The target is an Rrf2 family transcriptional regulator from Rhizobium.

Target sequence: MSVLLDLGIRLLVLAAARAPDKVTIRETAASCAASHAHLAKAANRLVKGGFLCSLRGRRGGLKLALPPEAIDLGAVVQSLLGSQPACHVRDEVLVGWRRVQDEAASAYVRHLAKMTLSDIL

Starting minibinder: SGEEEDRFYARLDAFVLREMRGYPELFDANEEDFSAFLKQDEEFRRRFREELGIDEDDEDYEELLDFLPFWMMVAVFQIYEEEEAEEAAQ

Here is the predicted structure of the unmutated complex.
Amino acid sequence: MSVLLDLGIRLLVLAAARAPDKVTIRETAASCAASHAHLAKAANRLVKGGFLCSLRGRRGGLKLALPPEAIDLGAVVQSLLGSQPACHVRDEVLVGWRRVQDEAASAYVRHLAKMTLSDIL
Amino acid sequence: SGEEEDRFYARLDAFVLREMRGYPELFDANEEDFSAFLKQDEEFRRRFREELGIDEDDEDYEELLDFLPFWMMVAVFQIYEEEEAEEAAQ
Repeated sequence: MSVLLDLGIRLLVLAAARAPDKVTIRETAASCAASHAHLAKAANRLVKGGFLCSLRGRRGGLKLALPPEAIDLGAVVQSLLGSQPACHVRDEVLVGWRRVQDEAASAYVRHLAKMTLSDIL
Repeated sequence: SGEEEDRFYARLDAFVLREMRGYPELFDANEEDFSAFLKQDEEFRRRFREELGIDEDDEDYEELLDFLPFWMMVAVFQIYEEEEAEEAAQ
């Protein structure tokens, strides 16, 4: 399971709890004992995905970019798990395995796409 | 491996934090400002590649450059948090 998925969801839940105020990476890292680097990576993906926005400067931090009821959990997961599979050399041998894995991943995302951040608050 | 990726991102975080201390004029920058800075400052990009062991034609290089403005902004947050902690200790 991706550490980024757990951290990204935690960040969204904390941002929702702090709305309309910002959250910081330091504050979030303290609450879940996560490395600053992993949390920054998760936050970056969520900002790129349009679920968080960043506020610059001394009073900067992170806020939800959308209301919780508009944040599709399937889309969130896709943003956090956008990495490519690493197994290149044995793709022909593993064609059937990769097909069923892709089917399972799609079903996972489709299930979550029926839900929003509001549903897990 | 997941350990190699973790070490890479720890080095990235440390590199960016160190570099941003030398650019106090960018502490109020937004991501667009950081993107413009990166586009113009070839020396920063060269140090980035060199310190992190990135080949310029590496497939990951362009993605890292695209995300780098966010990492620069996060480093500034951390610098300000350090300043606040020092002030509170006085």

Every structure and binding effect here is computed rather than measured, so any of them may be mistaken.

## Mutant 1: F77D and E84D

We begin with F77D and E84D in the binder's fourth helix, and predicted affinity increases. Phe77 lies against the target's Leu55, Arg56, Gly60 and Gly61, whereas Asp77 forms a salt bridge with target Arg26. Glu84 only grazes target Arg58, but Asp84 pairs with Arg58 and Arg59.

Acids seem to suit this arginine-rich surface, though we can't divide the credit. The binder's first helix loses polar contacts, while its loop residue Asp28 gains a backbone hydrogen bond to target Gly57. This mutant becomes the parent, the design we build on and compare against.

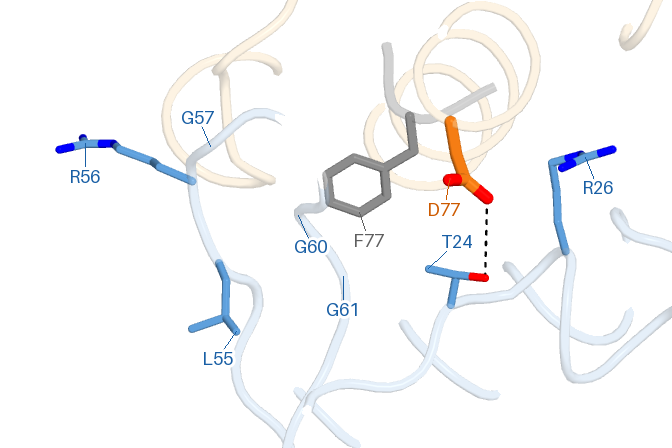
F77D, with the old side chain gray, the new one orange and target residues blue, including Arg26, Leu55 and Arg56. Here and below, any dashes link polar atoms that lie close in one sampled model; the text follows the consensus of the predictions, so the two can differ.

## Mutant 2: F70D and Y80L

F70D and Y80L, on the fourth helix, are strongly disfavored by the calculation. In the parent, Phe70 rests on the target's Ala40, Ala43, Asn44 and Val47, and Tyr80 meets target Arg58. The mutant has no reliable placement. Putting a charge on a largely nonpolar patch is a likely cost, though losing the tyrosine may also matter.

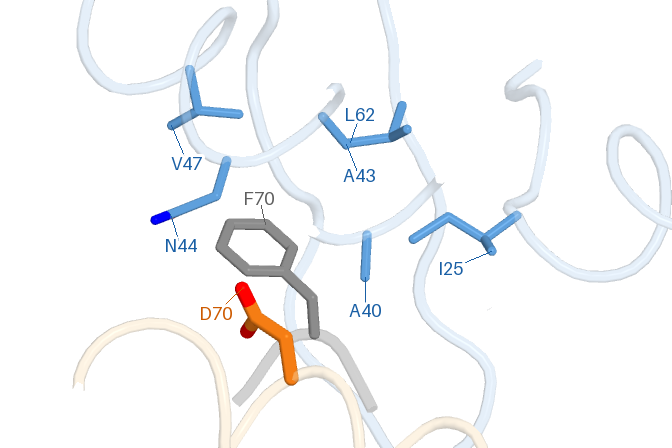
F70D beside target Ala40, Ala43, Asn44 and Val47.

## Mutant 3: E5R and D28F

With E5R in the first helix and D28F in the loop, the binder is predicted to bind far more weakly. The parent's Glu5 has no steady partner, while its Asp28 bonds to target Gly57, backbone to backbone. The new pose is too uncertain to interpret. Phenylalanine might disturb the loop, or arginine might be repelled by this basic site.

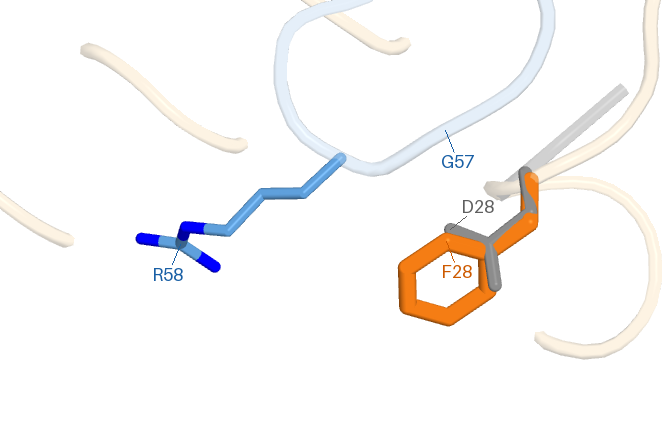
D28F near target Gly57 and Arg58, with the mutant laid onto the parent's pose.

## Mutant 4: D28T and E81L

Next come D28T and E81L, and predicted affinity decreases. Thr28 loses the bond to target Gly57. On the fourth helix, Glu81's salt bridge with target Arg59 gives way to leucine leaning on target Arg26. Either loss could matter, and the whole binder shifts as well.

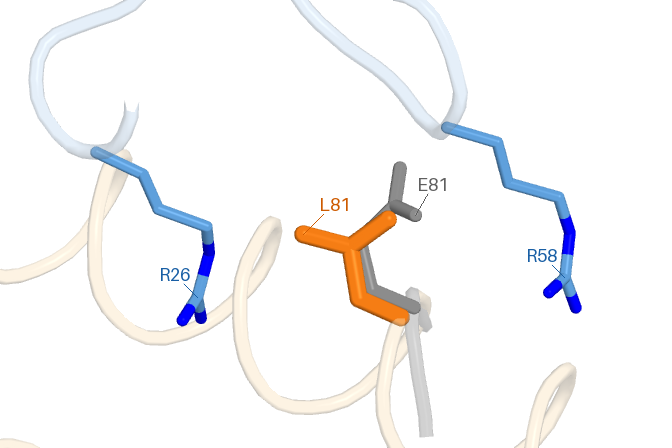
E81L near target Arg26 and Arg58, with the parent laid onto the new pose.

## Mutant 5: E63W and D77S

The fourth-helix pair E63W and D77S is predicted to bind more weakly. The parent's Glu63 hardly reaches target Arg45, but its Asp77 has a salt bridge with target Arg26, which serine cannot replace. That is a plausible cause, though we have no dependable pose to check.

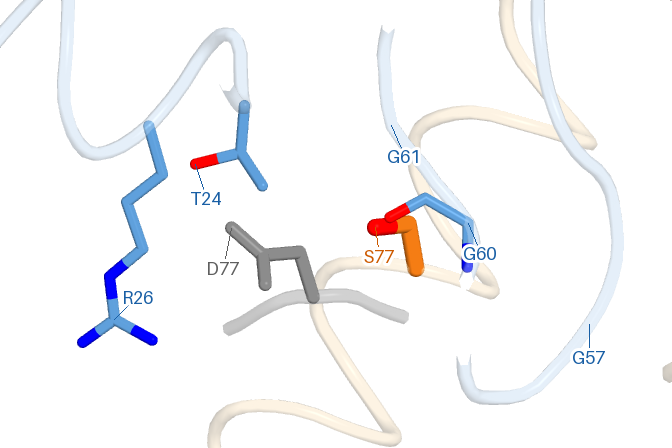
D77S among target Thr24, Arg26, Gly57, Gly60 and Gly61.

## Mutant 6: W71V

Now a single swap, W71V, and predicted affinity increases greatly. Tryptophan and valine both touch target Ala37 from the fourth helix, so look at what changes around them. The binder's Tyr9 and Leu12 now meet target His38 and Ala37, and its Asp13 bonds to the backbone of target His36, although some loop contacts go. Perhaps the bulky ring keeps the first helix from settling. This is our new parent.

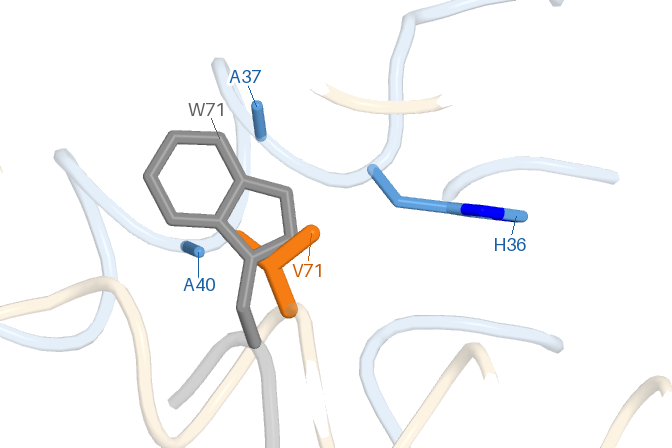
W71V beside target His36, Ala37 and Ala40.

## Mutant 7: E63W and F67Y

Combining E63W with F67Y sharply lowers predicted affinity. In the parent, Glu63 pairs with target Arg45, and Phe67, a helical turn along, nestles among the target's Ala37, Ala40, Lys41 and Asn44. The mutant cannot be placed with confidence. An added hydroxyl may fit poorly there, but the tryptophan could also be responsible.

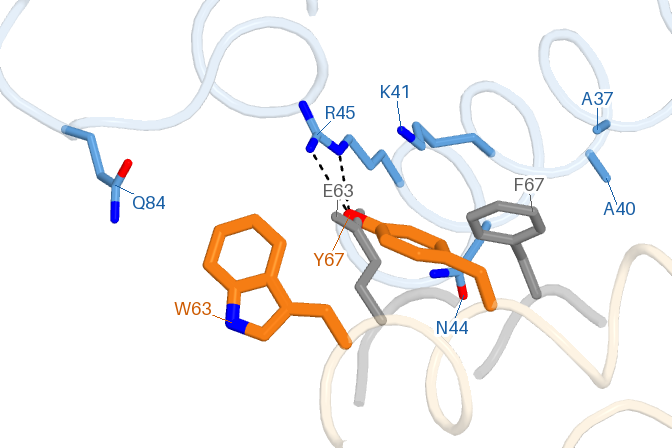
F67Y and E63W near target Ala37, Ala40, Lys41, Asn44 and Arg45.

## Mutant 8: E63D and D66H

The calculation disfavors E63D with D66H, both on the fourth helix. Asp63 keeps the salt bridge to target Arg45 and adds one to Lys41. His66, however, gives up Asp66's bridge to target Lys48 and only skims the surface. The binder's second helix also loses its links to target Ser54 and Arg56. The added ion pair apparently doesn't compensate.

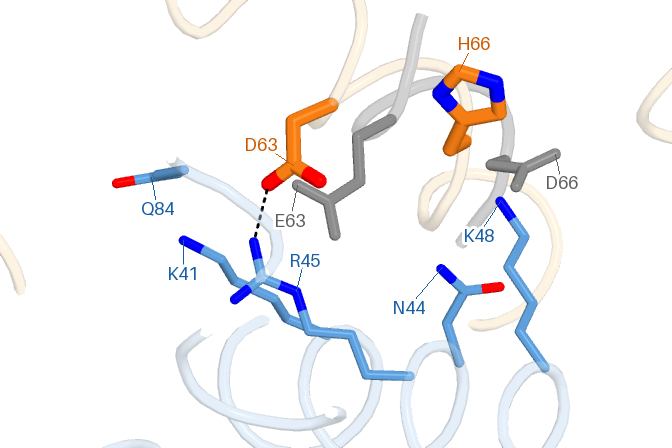
E63D and D66H facing target Lys41, Asn44, Arg45 and Lys48.

## Mutant 9: D28Y and F67L

With D28Y and F67L, predicted binding is weaker. The parent's Asp28 just brushes target Arg58, and Tyr28 finds no lasting partner. Leu67 still touches target Ala40 and Lys41 but, unlike phenylalanine, misses Ala37 and Asn44. Reduced coverage of that helix may be the cost, though the swaps aren't separated.

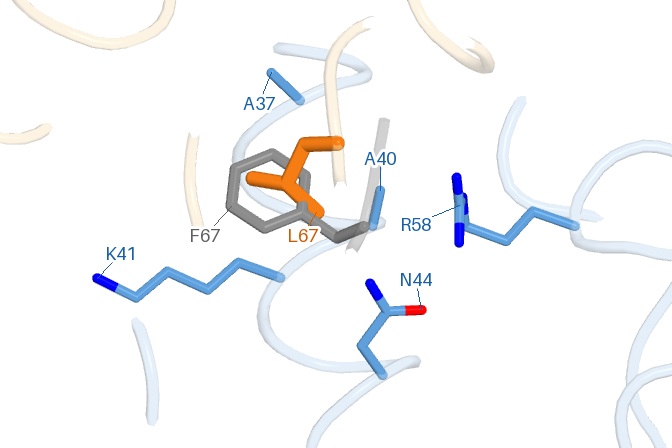
F67L against target Ala37, Ala40, Lys41 and Asn44.

## Mutant 10: E63A

E63A alone leaves predicted affinity about the same. Alanine loses the salt bridge with target Arg45, while the binder's loop gains contacts and its first helix sheds some. So a salt bridge can look useful and yet be dispensable. We keep the parent.

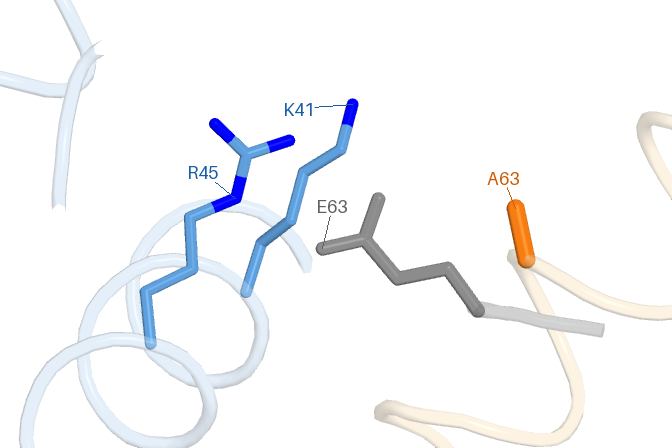
E63A near target Lys41 and Arg45.

## Mutant 11: D13I and E81W

The mutant carrying D13I and E81W is predicted to bind much more weakly. Asp13 accepts hydrogen bonds from the backbone of target His36 and Ala37, something isoleucine's side chain cannot do. Trp81 still lies against target Arg26, but without glutamate's salt bridge. Both swaps remove a polar match, and either could explain the drop.

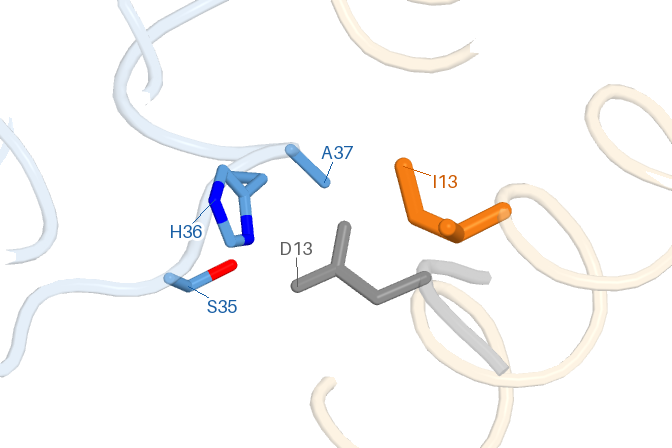
D13I beside target Ser35, His36 and Ala37.

## Mutant 12: N30A and E63Y

Pair N30A in the loop with E63Y, and predicted affinity falls. Binder position 30 makes only glancing contact before and after. Tyr63 rests on target Pro85 in place of the Arg45 salt bridge. The binder's backbone gains bonds to target Arg56, but its Glu31 and Glu32 lose their links to target Ser54 and Arg56.

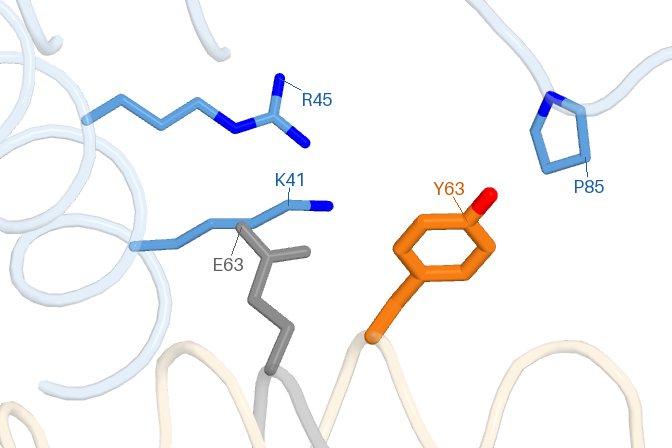
E63Y with target Lys41, Arg45 and Pro85.

## Mutant 13: E63Y

By itself, E63Y makes little difference to predicted affinity, and the parent stays. Tyrosine now lies along target Lys41, and the Arg45 bridge again seems expendable. That points to N30A as the liability in the previous pair, perhaps through loop shape, since its direct contacts explain little.

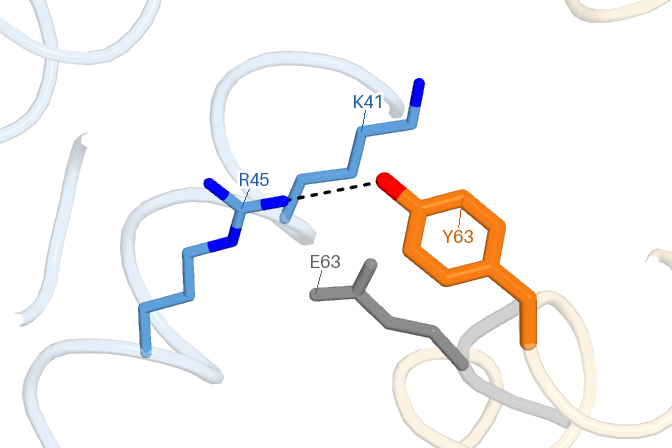
E63Y with target Lys41 and Arg45.

## Mutant 14: M73E and V74A

M73E and V74A, neighbors on the fourth helix, are strongly favored by the calculation. Met73 scarcely meets target Gly60, whereas Glu73 sits against it and hydrogen-bonds to the backbone of Gly61. Ala74 keeps valine's contacts with target Ile25 and His36 but leaves Arg26.

The binder's Asp28 and Asn30 also gain bonds to the backbone of target Arg59 and Gly57. A glycine-rich loop offers accessible backbone to a carboxylate, and a smaller neighbor may ease the approach. We carry both swaps forward in the new parent.

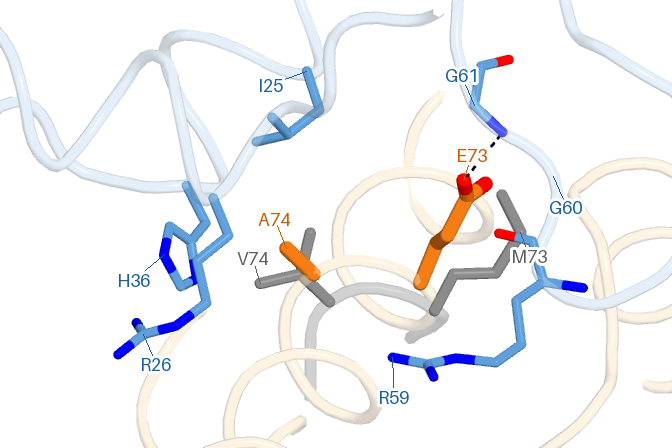
M73E and V74A among target Ile25, Arg26, His36, Gly60 and Gly61.

## Mutant 15: L12I

L12I, in the first helix, lowers predicted affinity. Both side chains touch target Ala37, so the local contact doesn't explain it. Farther away, the binder's loop loses its bonds to target Arg59 and Gly57. Isoleucine branches nearer the backbone and might alter how the binder sits.

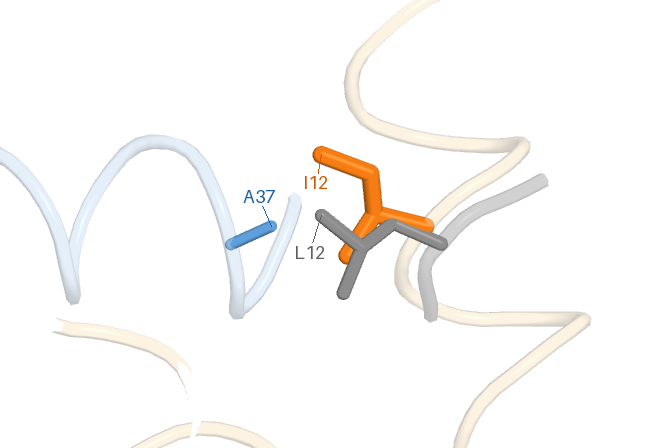
L12I next to target Ala37.

## Mutant 16: F67D and Y80E

With F67D and Y80E, predicted affinity decreases steeply. Asp67 makes a salt bridge with target Lys41 and a hydrogen bond to Asn44, but loses the ring's contact with Ala37. Glu80 pairs with target Arg58, where Tyr80 leans on Arg59. The new ion pairs probably can't repay the lost aromatic packing and the loop contacts that go with it.

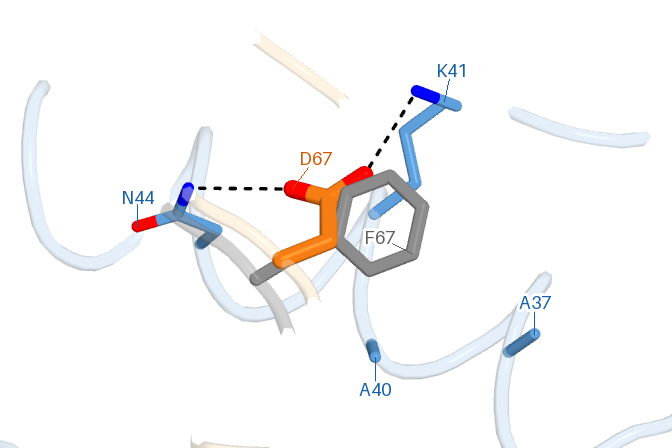
F67D against target Ala37, Ala40, Lys41 and Asn44.

## Mutant 17: D6N and D66N

D6N and D66N leave predicted binding essentially unchanged. Binder position 6, in the first helix, remains at the fringe of target His38. Asn66 loses the salt bridge with target Lys48 but, unlike the earlier histidine, stays against it. Fit may matter more than charge here. The parent stands.

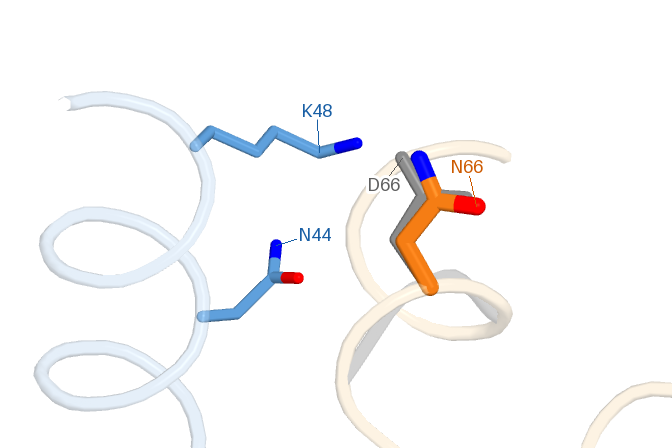
D66N beside target Asn44 and Lys48.

## What this target wants

The best design overall is mutant 14, carrying W71V, M73E, V74A, F77D and E84D. It is predicted to bind far more tightly than the start, with a confidently modelled interface.

Final sequence: SGEEEDRFYARLDAFVLREMRGYPELFDANEEDFSAFLKQDEEFRRRFREELGIDEDDEDYEELLDFLPFVMEAAVDQIYEEEDAEEAAQ

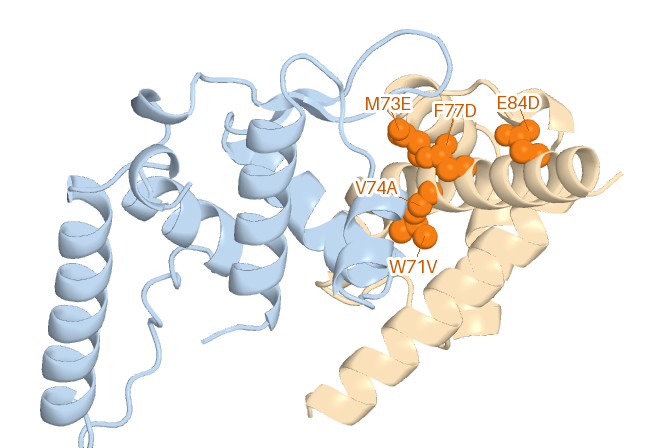
The final complex, with the target pale blue, the binder pale orange and side chains that differ from the start as orange spheres.

The predictions favor a fourth helix with a nonpolar center: Phe67 and Phe70 against the target helix around Ala40 and Asn44, with compact residues at binder positions 71 and 74. Alongside, they favor acids, with Glu73 reaching the backbone of target Gly61, and Asp77 and Glu81 meeting target Arg59 and Arg26. The binder's Asp84 has no steady contact in the final model.

Elsewhere on the binder, they favor keeping Leu12 and Asp13 by target His36 and Ala37, and Asp28 and Asn30 along the target loop from Gly57 to Arg59. Charge looks optional at binder positions 6, 63 and 66.

They argue against tryptophan at 71 and isoleucine at 12. On the less direct evidence of paired swaps, they also argue against replacing Phe67 or Phe70, or putting hydrophobic side chains at 13, 28 or 81. Basic as this site is, acids are favored only where they leave the central packing intact.